Reshaping an antibody interface on RsfS

The surface this antibody covers on the ribosomal silencing factor RsfS, from Pseudomonadota, is a patch of beta strands bordered by loops and helices. It is rich in aliphatic and aromatic side chains, with glutamates along one edge. All structures and binding effects here come from computation, not measurement.

The target sequence is: MTDLEHILSSLDDMKGVDITPLDVSTLTSITDHMVIVTGKNTRHTRSMMLALIDLYPSLTCGKPVIEGDDYNEWILVNFGDVIVHIMLAHVRDYYAIEKLWSKDL

The starting antibody Fv is: VH: QVQLVQSGAEVKKPGSSVKVSCRASGGDFRLAEYSWVRQAPGQGLEWMGGIIPLFGVIHYAQKFQGRVTITADASTSTAYMELSSLRSEDTAVYYCARKELNLFGRGSSPITHNVYWGQGTLVTVSS VL: AIRMTQSPSSVSASVGDRVTITCRASQSISRYLAWYQQKPGKAPKLLIYSASSLQSGVPSRFSGSGSGTDFTLTISSLQPEDFATYYCQQEYSLPVTFGPGTKVDIK

Folding the sequences together gives this model.
């Protein structure tokens, strides 16, 4: 399994909402994939973050770098070649960063 | 430091269109949200819409839907707002504003709260 | 769209006065509230973000409080450069909306 596949499986196991992988390798050289997932509340966003941190020993990359707002409403988990955005629904709707990849927008 | 320089003041006739530019310098042009906010004489601030150039995500306030077009050109680091079918009540100062985004994990938060404003562009609509 | 209101619409005050401005949202916006200062002919200047966080370079006499629907901007001791119009802005959901403004004038 690729690192991306491990990450997607972990988010699915944690019941992440609307898990959306995006290939951003043509937009930037900083990372290859951006994964966007919605948490139901701040406890859920935090739980998904912790599950991802525990995943790194099974990955080809090192321990992820974690960033976020002060309230766990938007958490960024950076594995290097994959960056995961864990967001509450209202945050995700406000920024709509994945809209470009949807043909039915 | 980030700077936003807008195009100069314009006088327009009713029924015409205006396109205001907002040239950004400093920072990564694409890793930000560019918003357009107008202010009629003696009135408050009114958000018109915004764009995130990296993803081409565009939002319009419902009031302006159908009359406003917001675009960005990364090759010139310039955001644009075009307002069509101008009326006298469109007379206002038009501001661009830039809010930086940390989408790739280079700060402490995805939102940096660094907000920069252009100098404003007066658009006067009169016959 | 989330409607923002401000009170008072204007206030006349003297240097050294404590000034309190309130902002109310038509629905909960959590802490996604900013305060802006604007002087005539100038672009707005961000003072407070996330309801209570002071922007870098803003004097400590400015403070913000509140969450949910009710928010307050306080100027603890008014200075000559503080005579301006103050706007609240919600960033909880699109469309972005501003309050109608509160003008602080010299008495």
């Amino acid at each position: 399994m690729t690192d991306l596949e491990h990450i997607l499986s972990s988010l699915d196991d944690m019941k992440g909402v609307d898990i959306t992988p995006l290939d951003v390798s043509t937009l930037t050289s900083i990372t290859d994939h951006m994964v966007i997932v919605t948490g139901k509340n701040t406890r859920h966003t935090r739980s998904m973050m912790l599950a991802l941190i525990d995943l790194y020993p099974s990955l080809t990359c090192g321990k992820p770098v974690i960033e976020g707002d002060d309230y766990n409403e938007w958490i960024l988990v950076n594995f290097g070649d994959v960056i995961v955005h864990i967001m509450l629904a209202h945050v995700r709707d406000y920024y709509a960063i994945e809209k470009l990849w949807s043909k039915d927008l | 430091q980030v700077q936003l320089v807008q195009s100069g003041a314009e006088v327009k006739k009713p029924g015409s269109s205006v396109k205001v530019s907002c040239r950004a310098s400093g920072g990564d042009f694409r890793l930000a949200e560019y918003s357009w906010v107008r202010q009629a004489p003696g009135q408050g601030l009114e958000w018109m819409g915004g764009i995130i150039p990296l993803f081409g995500v565009i939002h319009y306030a419902q009031k302006f839907q159908g009359r406003v077009t917001i675009t960005a050109d990364a090759s010139t680091s310039t955001a644009y707002m075009e307002l069509s079918s101008l009326r006298s009540e469109d007379t206002a100062v038009y501001y661009c504003a830039r809010k930086e985004l940390n989408l790739f994990g280079r700060g402490s938060s995805p939102i940096t709260h660094n907000v920069y404003w252009g100098q404003g562009t007066l658009v006067t609509v009169s016959s | 769209a989330i409607r923002m209101t401000q009170s008072p619409s204007s206030v006349s005050a003297s240097v050294g006065d404590r000034v309190t401005i309130t902002c109310r949202a038509s629905q909960s916006i959590s802490r996604y509230l900013a305060w802006y200062q604007q002087k005539p002919g100038k672009a707005p200047k961000l003072l407070i973000y996330s309801a209570s966080s002071l922007q870098s370079g803003v004097p400590s006499r400015f403070s913000g409080s509140g969450s949910g629907t009710d928010f307050t901007l306080t100027i603890s001791s008014l200075q000559p450069e503080d005579f301006a119009t103050y706007y609240c802005q919600q960033e909880y959901s699109l469309p972005v909306t501003f309050g109608p403004g509160t003008k602080v004038d010299i008495k």

Numbering runs sequentially along each chain. Antibody residues are marked heavy or light, and all others belong to the target.

At the start, heavy CDR3 lies across the strands. Heavy Leu103 rests on Trp74 and His85, heavy Phe104 sits among Thr28, Ile30, Thr31, Met34 and Ile83, and heavy Asn102 hydrogen bonds to Glu67. Heavy CDR2 covers the region around Ile97, while the light chain meets Tyr71, Glu73, His90 and Tyr94. Each trial modifies the best design so far, which I call the reference.

Trial 1 changes heavy glutamate 33 to leucine, heavy histidine 59 to leucine and light serine 93 to phenylalanine. It would seem that this leaves predicted affinity far lower. All three original residues only graze the area around Tyr94. The variant has no reliable pose, so the contacts cannot explain the drop.

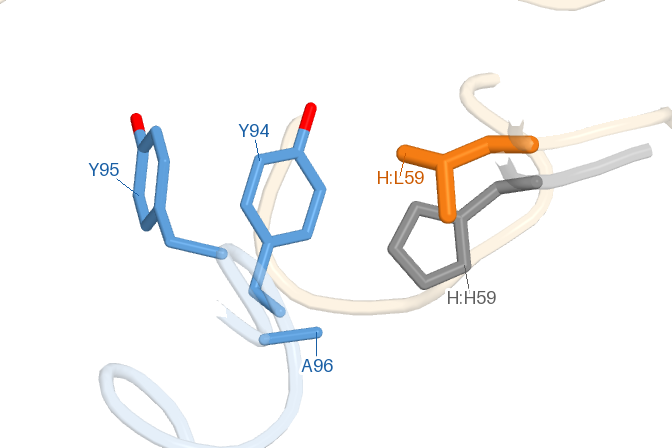
Heavy histidine 59 to leucine beside Tyr94, Tyr95 and Ala96, with the old side chain gray, the new one orange and target residues blue. Here and below, any dashes link polar atoms that lie close in one sampled model; the text counts only contacts that most of the models share.

Trial 2 takes heavy leucine 54 to valine, heavy glycine 105 to glutamine and light tyrosine 32 to histidine. The way I see it, this is a large loss for predicted binding. The heavy positions are marginal contacts, but light Tyr32 in CDR1 hydrogen bonds to Glu73 and packs against it and His90. A shorter histidine may not reach, though no dependable pose emerges to confirm that.

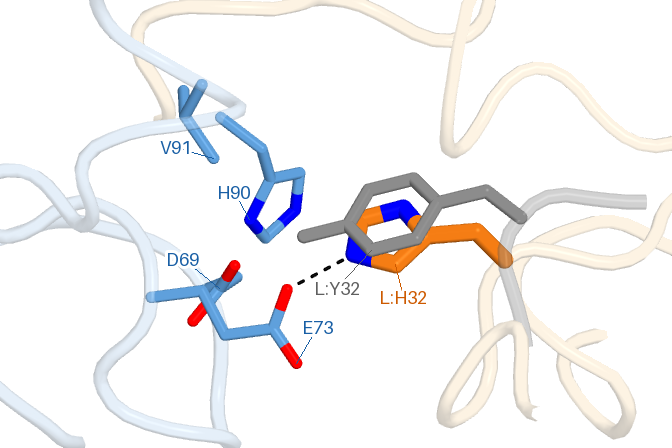
Light tyrosine 32 to histidine, with Glu73, His90 and Val91.

Trial 3 combines heavy glutamate 33 to leucine, heavy leucine 103 to phenylalanine and light glutamate 91 to aspartate. We'd expect binding stronger than the reference's, and all three are carried forward. Heavy Phe103 keeps the leucine's contacts, including its backbone hydrogen bond to His85, and extends to Ile97. Light Asp91 settles against Tyr94, while heavy Leu33 remains peripheral. Heavy Arg106 also gains a backbone hydrogen bond to Glu67. Fuller packing plausibly helps, but no substitution is isolated.

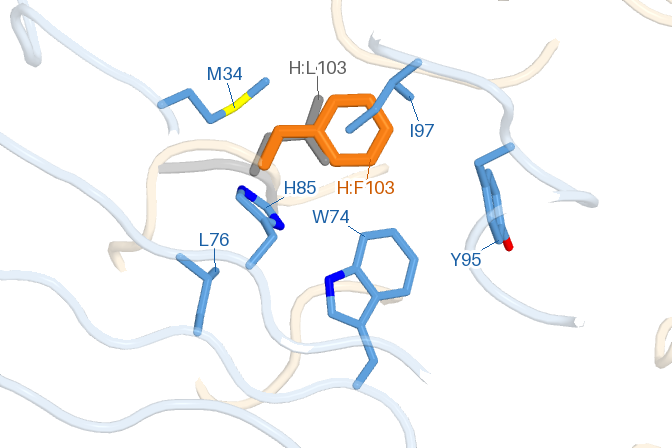
Heavy leucine 103 to phenylalanine, with Trp74, His85 and Ile97.

Trial 4 returns heavy phenylalanine 103 to leucine and light aspartate 91 to glutamate, and changes heavy isoleucine 111 to proline. The prediction classes this mutant as affinity-enhancing. Contacts don't explain why: heavy Leu103 gives up packing on His85 and Ile97, light Glu91 stays against Tyr94, and heavy Pro111 touches Trp74 and Tyr95 just as isoleucine does. Proline may help hold the loop in shape. The new reference is the starting design plus heavy Leu33 and heavy Pro111.

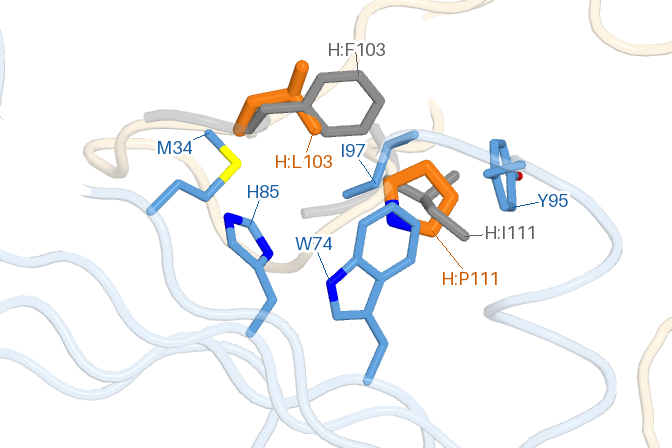
Heavy phenylalanine 103 to leucine and isoleucine 111 to proline, with Trp74, His85 and Tyr95.

Trial 5 changes heavy leucine 103 to phenylalanine, phenylalanine 104 to leucine and serine 109 to isoleucine. From what the model says, this likely diminishes binding sharply. No trustworthy pose results. I suspect the loss of the ring of heavy Phe104 from its hydrophobic pocket, but cannot separate that from the other changes.

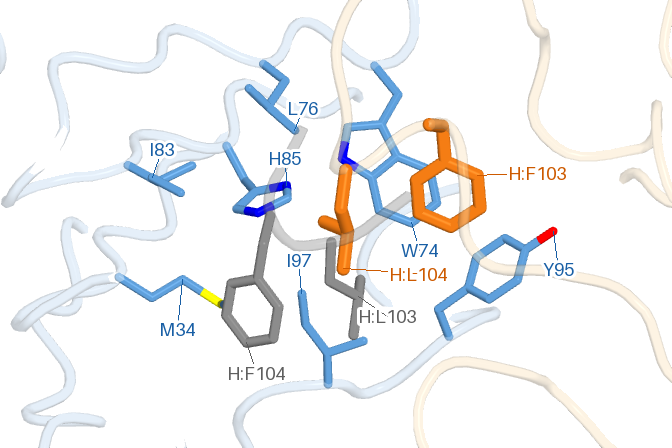
Heavy phenylalanine 104 to leucine and leucine 103 to phenylalanine, laid onto the earlier pose, with Met34, Trp74 and Ile83.

Trial 6 repeats heavy phenylalanine 104 to leucine and serine 109 to isoleucine, now with heavy serine 108 to glutamate. Predicted binding is weaker. Heavy Leu104 keeps Thr28 and Ile30 but loses Thr31, Met34 and Ile83, suggesting an underfilled pocket. Heavy Glu108 finds no stable partner, and heavy Pro110 leaves Trp74. Heavy Ile109 packs on Glu67, Gly68, Trp74 and Leu76, far more than serine does, yet this apparently cannot compensate.

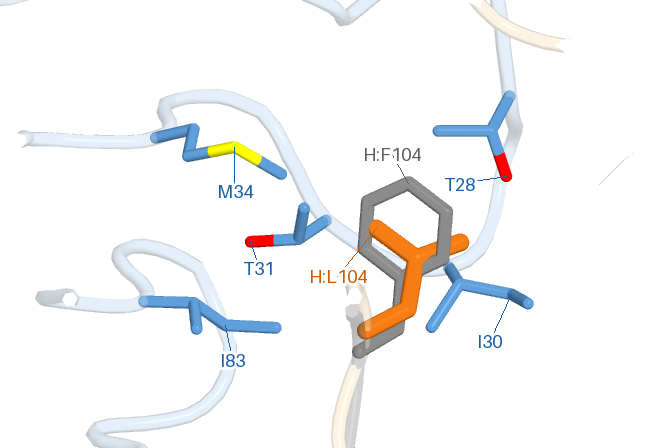
Heavy phenylalanine 104 to leucine, with Thr28, Ile30, Thr31, Met34 and Ile83.

Trial 7 reverts heavy leucine 33 to glutamate and proline 111 to isoleucine, and adds heavy isoleucine 58 to threonine. It would seem that modelled affinity ends up lower. Heavy Ile111 holds Trp74 but not Tyr95, heavy Thr58 loses a faint contact, and heavy Glu33 stays marginal. Heavy Ser108 and Pro110 regain Gly68, to no net benefit. This fits the idea that heavy Leu33, heavy Pro111 or both are useful.

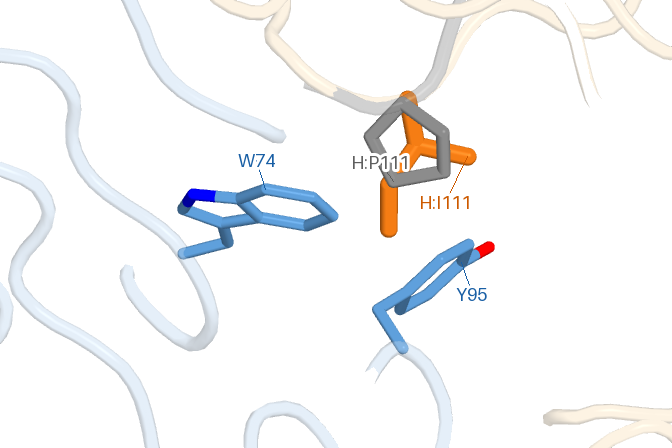
Heavy proline 111 to isoleucine, with Trp74 and Tyr95.

Trial 8 takes heavy arginine 106 to serine, heavy proline 110 to glutamate and light tyrosine 92 to asparagine. As I read the prediction, this is a major loss for binding. The antibody adopts a different pose. Heavy Ser106 lacks the backbone bond to Glu67, and heavy Glu110 trades Trp74 packing for a backbone bond to Tyr71. Light Asn92 only brushes His90, where tyrosine both packs and hydrogen bonds through its backbone. Exchanging rings for small or charged groups probably removes supports for the original pose.

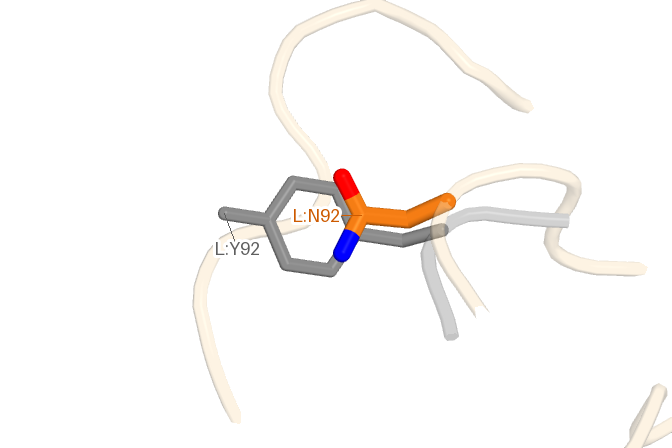
Light tyrosine 92 to asparagine, with the old binder laid onto the new pose and no target residue close enough to draw.

Trial 9 changes heavy leucine 54 and phenylalanine 55 to tyrosine, valine 57 to glycine and glycine 107 to phenylalanine. We'd expect this variant to bind much more weakly than the reference. The contacts hardly account for that. The CDR2 tyrosines hydrogen bond to the backbones of Leu27 and Tyr95 and both reach Leu100, while heavy Phe107 keeps the backbone bond to Glu67. Heavy Arg30 does lose its bond to the Leu27 backbone, and moving glycines around may disturb both loops.

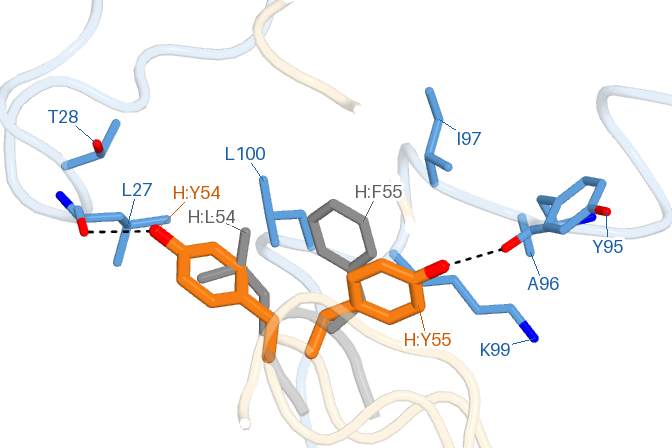
Heavy phenylalanine 55 and leucine 54 to tyrosine, with Leu27, Tyr95, Ile97 and Leu100.

Trial 10 brings heavy asparagine 102 to tryptophan, proline 110 to leucine and proline 111 to methionine. The model puts this mutant in the affinity-reducing class. Heavy Trp102 forfeits the hydrogen bond to Glu67 and merely skims Leu76. Both proline replacements leave Trp74, and heavy Met111 also abandons Tyr95, touching Gly68 instead. A small amide and compact rings seem to fit here better than added bulk.

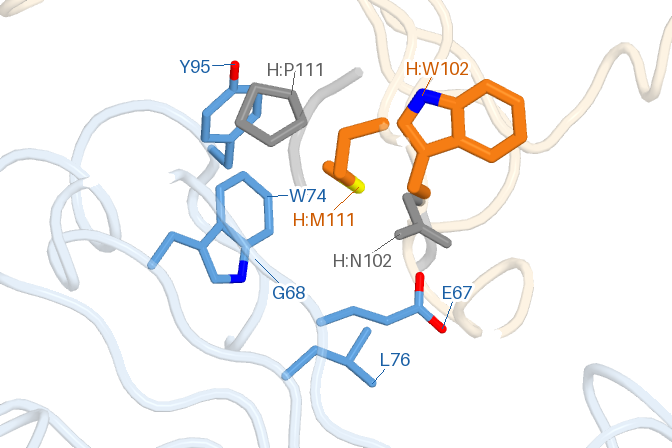
Heavy asparagine 102 to tryptophan and proline 111 to methionine, with Glu67, Trp74 and Tyr95.

Trial 11 changes heavy glycine 56 to isoleucine, phenylalanine 104 to tyrosine, serine 109 to arginine and proline 111 to lysine. Going by the model, this likely cuts binding severely. With no credible pose I can only infer that a hydroxyl suits the greasy pocket around Ile83 poorly, or that long charged chains are awkward beside Trp74.

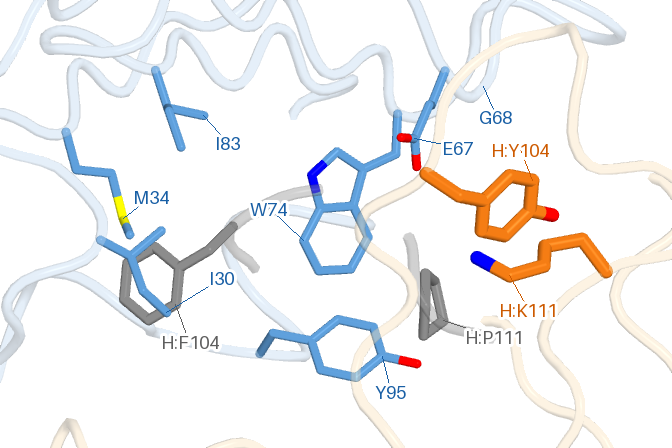
Heavy phenylalanine 104 to tyrosine and proline 111 to lysine, laid onto the earlier pose, with Met34, Trp74, Ile83 and Tyr95.

Trial 12 takes heavy leucine 103 to proline, light tyrosine 92 to histidine and light leucine 94 to methionine. Computed binding is far weaker. Heavy Pro103 still touches Trp74, but the backbone bond to His85 disappears, perhaps because proline has no amide hydrogen. Neighboring heavy Asn102 loses Glu67 too. Light His92 makes only glancing contact with His90, whereas light Met94 preserves the packing on Tyr94.

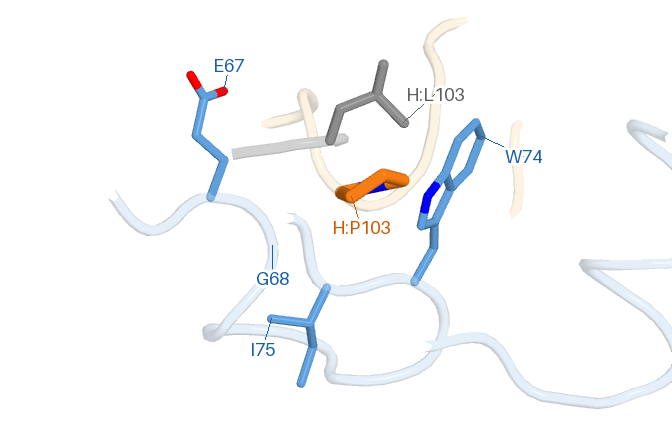
Heavy leucine 103 to proline, with the old binder laid onto the new pose, near Glu67, Gly68 and Trp74.

Trial 13 changes heavy arginine 30 to lysine, heavy proline 110 to arginine and light arginine 31 to alanine. It appears that this leaves predicted affinity much lower. The pose shifts, and heavy Arg110 lies on Tyr71 instead of Trp74. Heavy Lys30 loses the bond to the Leu27 backbone, and light Ala31 loses both Tyr71 packing and a salt bridge to Glu73. The original arginines may secure opposite edges of the site.

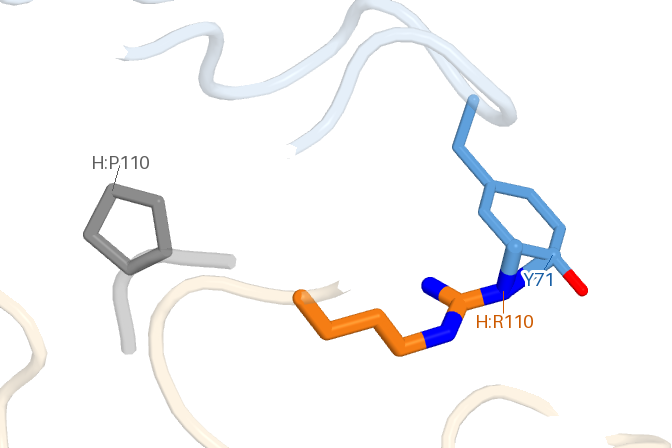
Heavy proline 110 to arginine, with the old binder laid onto the new pose, beside Tyr71.

Trial 14 combines heavy leucine 103 to tyrosine, heavy proline 111 to valine and light arginine 31 to leucine. To my eye, this is a steep loss for predicted binding. Packing is no guide, since heavy Tyr103 adds Met34, His85 and Ile97, heavy Val111 keeps Trp74 and Tyr95, and light Leu31 keeps Tyr71. However, the Glu73 salt bridge goes, as does the backbone bond from heavy Arg106 to Glu67. Burying the tyrosine hydroxyl may also be costly.

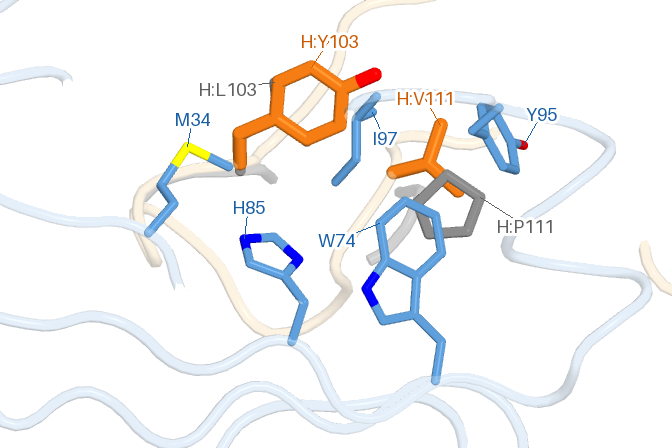
Heavy leucine 103 to tyrosine and proline 111 to valine, with Met34, Trp74, His85 and Tyr95.

Trial 15 changes heavy phenylalanine 55 to tyrosine, phenylalanine 104 to aspartate and serine 108 to lysine. Here we'd expect binding weaker than the reference's. Heavy Asp104 retains only Ile30 from the pocket, though its backbone bonds to Asn78; a small carboxylate is an unlikely match for those nonpolar walls. Heavy Tyr55 adds Ala96 and Leu100, and heavy Lys108 pairs backbones with Gly68, but heavy Arg106 loses Glu67 and light Arg31 loses Glu73.

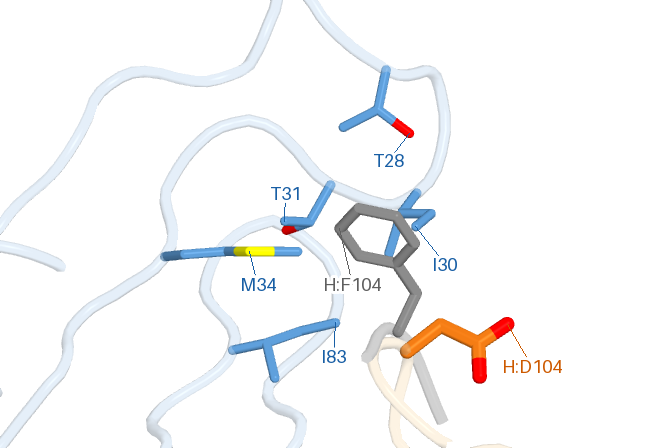
Heavy phenylalanine 104 to aspartate, with Ile30, Met34 and Ile83.

Trial 16 takes heavy glycine 56 to glutamate, leucine 103 to phenylalanine and serine 108 to isoleucine. This mutant is predicted to be strongly affinity-reducing. No convincing pose is available to explain it. Heavy Gly56 has no lasting target contact, yet both trials replacing it end this way, so the CDR2 turn may need its flexibility.

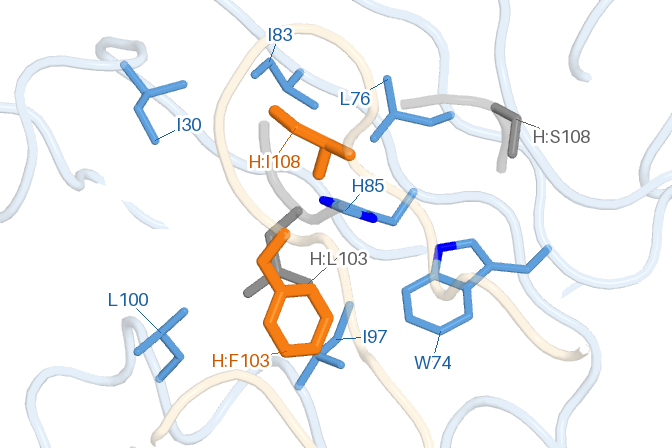
Heavy leucine 103 to phenylalanine and serine 108 to isoleucine, with Trp74, His85 and Ile97.

Trial 17 changes heavy leucine 103 to phenylalanine, heavy serine 109 to isoleucine, heavy asparagine 114 to phenylalanine and light glutamate 91 to aspartate. From what the model says, this likely enhances binding, and all four are kept. Heavy Phe103 now spans Met34, Trp74, His85, Tyr95 and Ile97, and heavy Ile109 covers Glu67, Gly68, Trp74 and Leu76. Light Asp91 and heavy Lys99 hydrogen bond to Tyr94, and heavy His59 to the backbones of Tyr94 and Tyr95. These gains seem to outweigh heavy Gly107 losing Glu67, heavy Pro110 losing Trp74 and heavy Pro111 losing Tyr95. Heavy Phe114 makes no persistent contact, and credit cannot be divided among the substitutions.

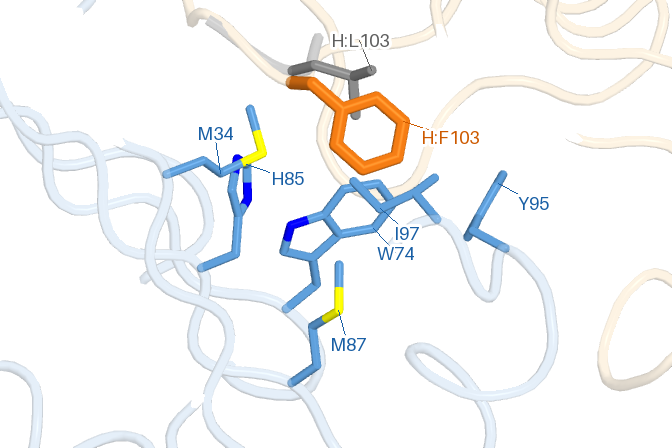
Heavy leucine 103 to phenylalanine, with Met34, Trp74, His85, Tyr95 and Ile97.

That design is the best overall, with a confidently modelled interface and predicted binding far stronger than at the start. It carries heavy Leu33, Phe103, Ile109, Pro111 and Phe114, plus light Asp91.

Its sequence is: VH: QVQLVQSGAEVKKPGSSVKVSCRASGGDFRLALYSWVRQAPGQGLEWMGGIIPLFGVIHYAQKFQGRVTITADASTSTAYMELSSLRSEDTAVYYCARKELNFFGRGSIPPTHFVYWGQGTLVTVSS VL: AIRMTQSPSSVSASVGDRVTITCRASQSISRYLAWYQQKPGKAPKLLIYSASSLQSGVPSRFSGSGSGTDFTLTISSLQPEDFATYYCQQDYSLPVTFGPGTKVDIK

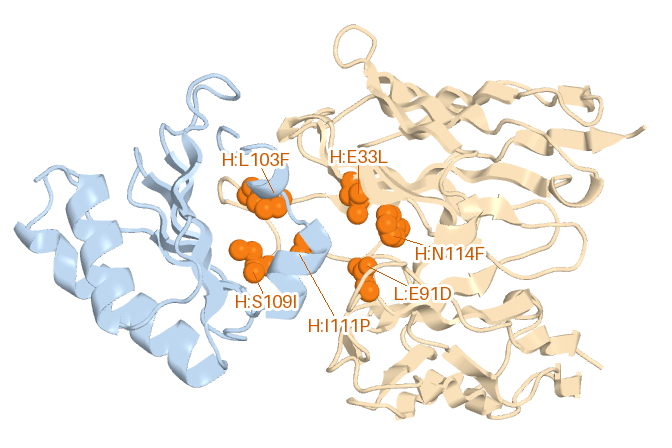
The final complex, with the target pale blue, the binder pale orange and side chains differing from the start as orange spheres.

For this target, the predictions favor a hydrophobic heavy CDR3 laid across the strands. Heavy 104 wants phenylalanine in the pocket by Ile30, Met34 and Ile83; leucine, tyrosine and aspartate appear only in losing variants. Heavy 103 wants leucine or phenylalanine over Trp74, with its backbone bonded to His85. Isoleucine at heavy 109 and proline at heavy 111 complete the cover of Trp74, although heavy Phe103 and Ile109 both depend on the substitutions accompanying them.

Around that core, the predictions favor polar partners: heavy Asn102 for Glu67, heavy Arg30 for the Leu27 backbone, light Arg31 and Tyr32 for Tyr71 and Glu73, and light Asp91 with heavy His59 for Tyr94. Light Tyr92 supplies a ring against His90, and heavy Phe55 one against Ile97. With the caution that substitutions always come in groups here, they argue against proline at heavy 103, replacing heavy Gly56 or Pro110, and trading these edge hydrogen bonds for extra bulk.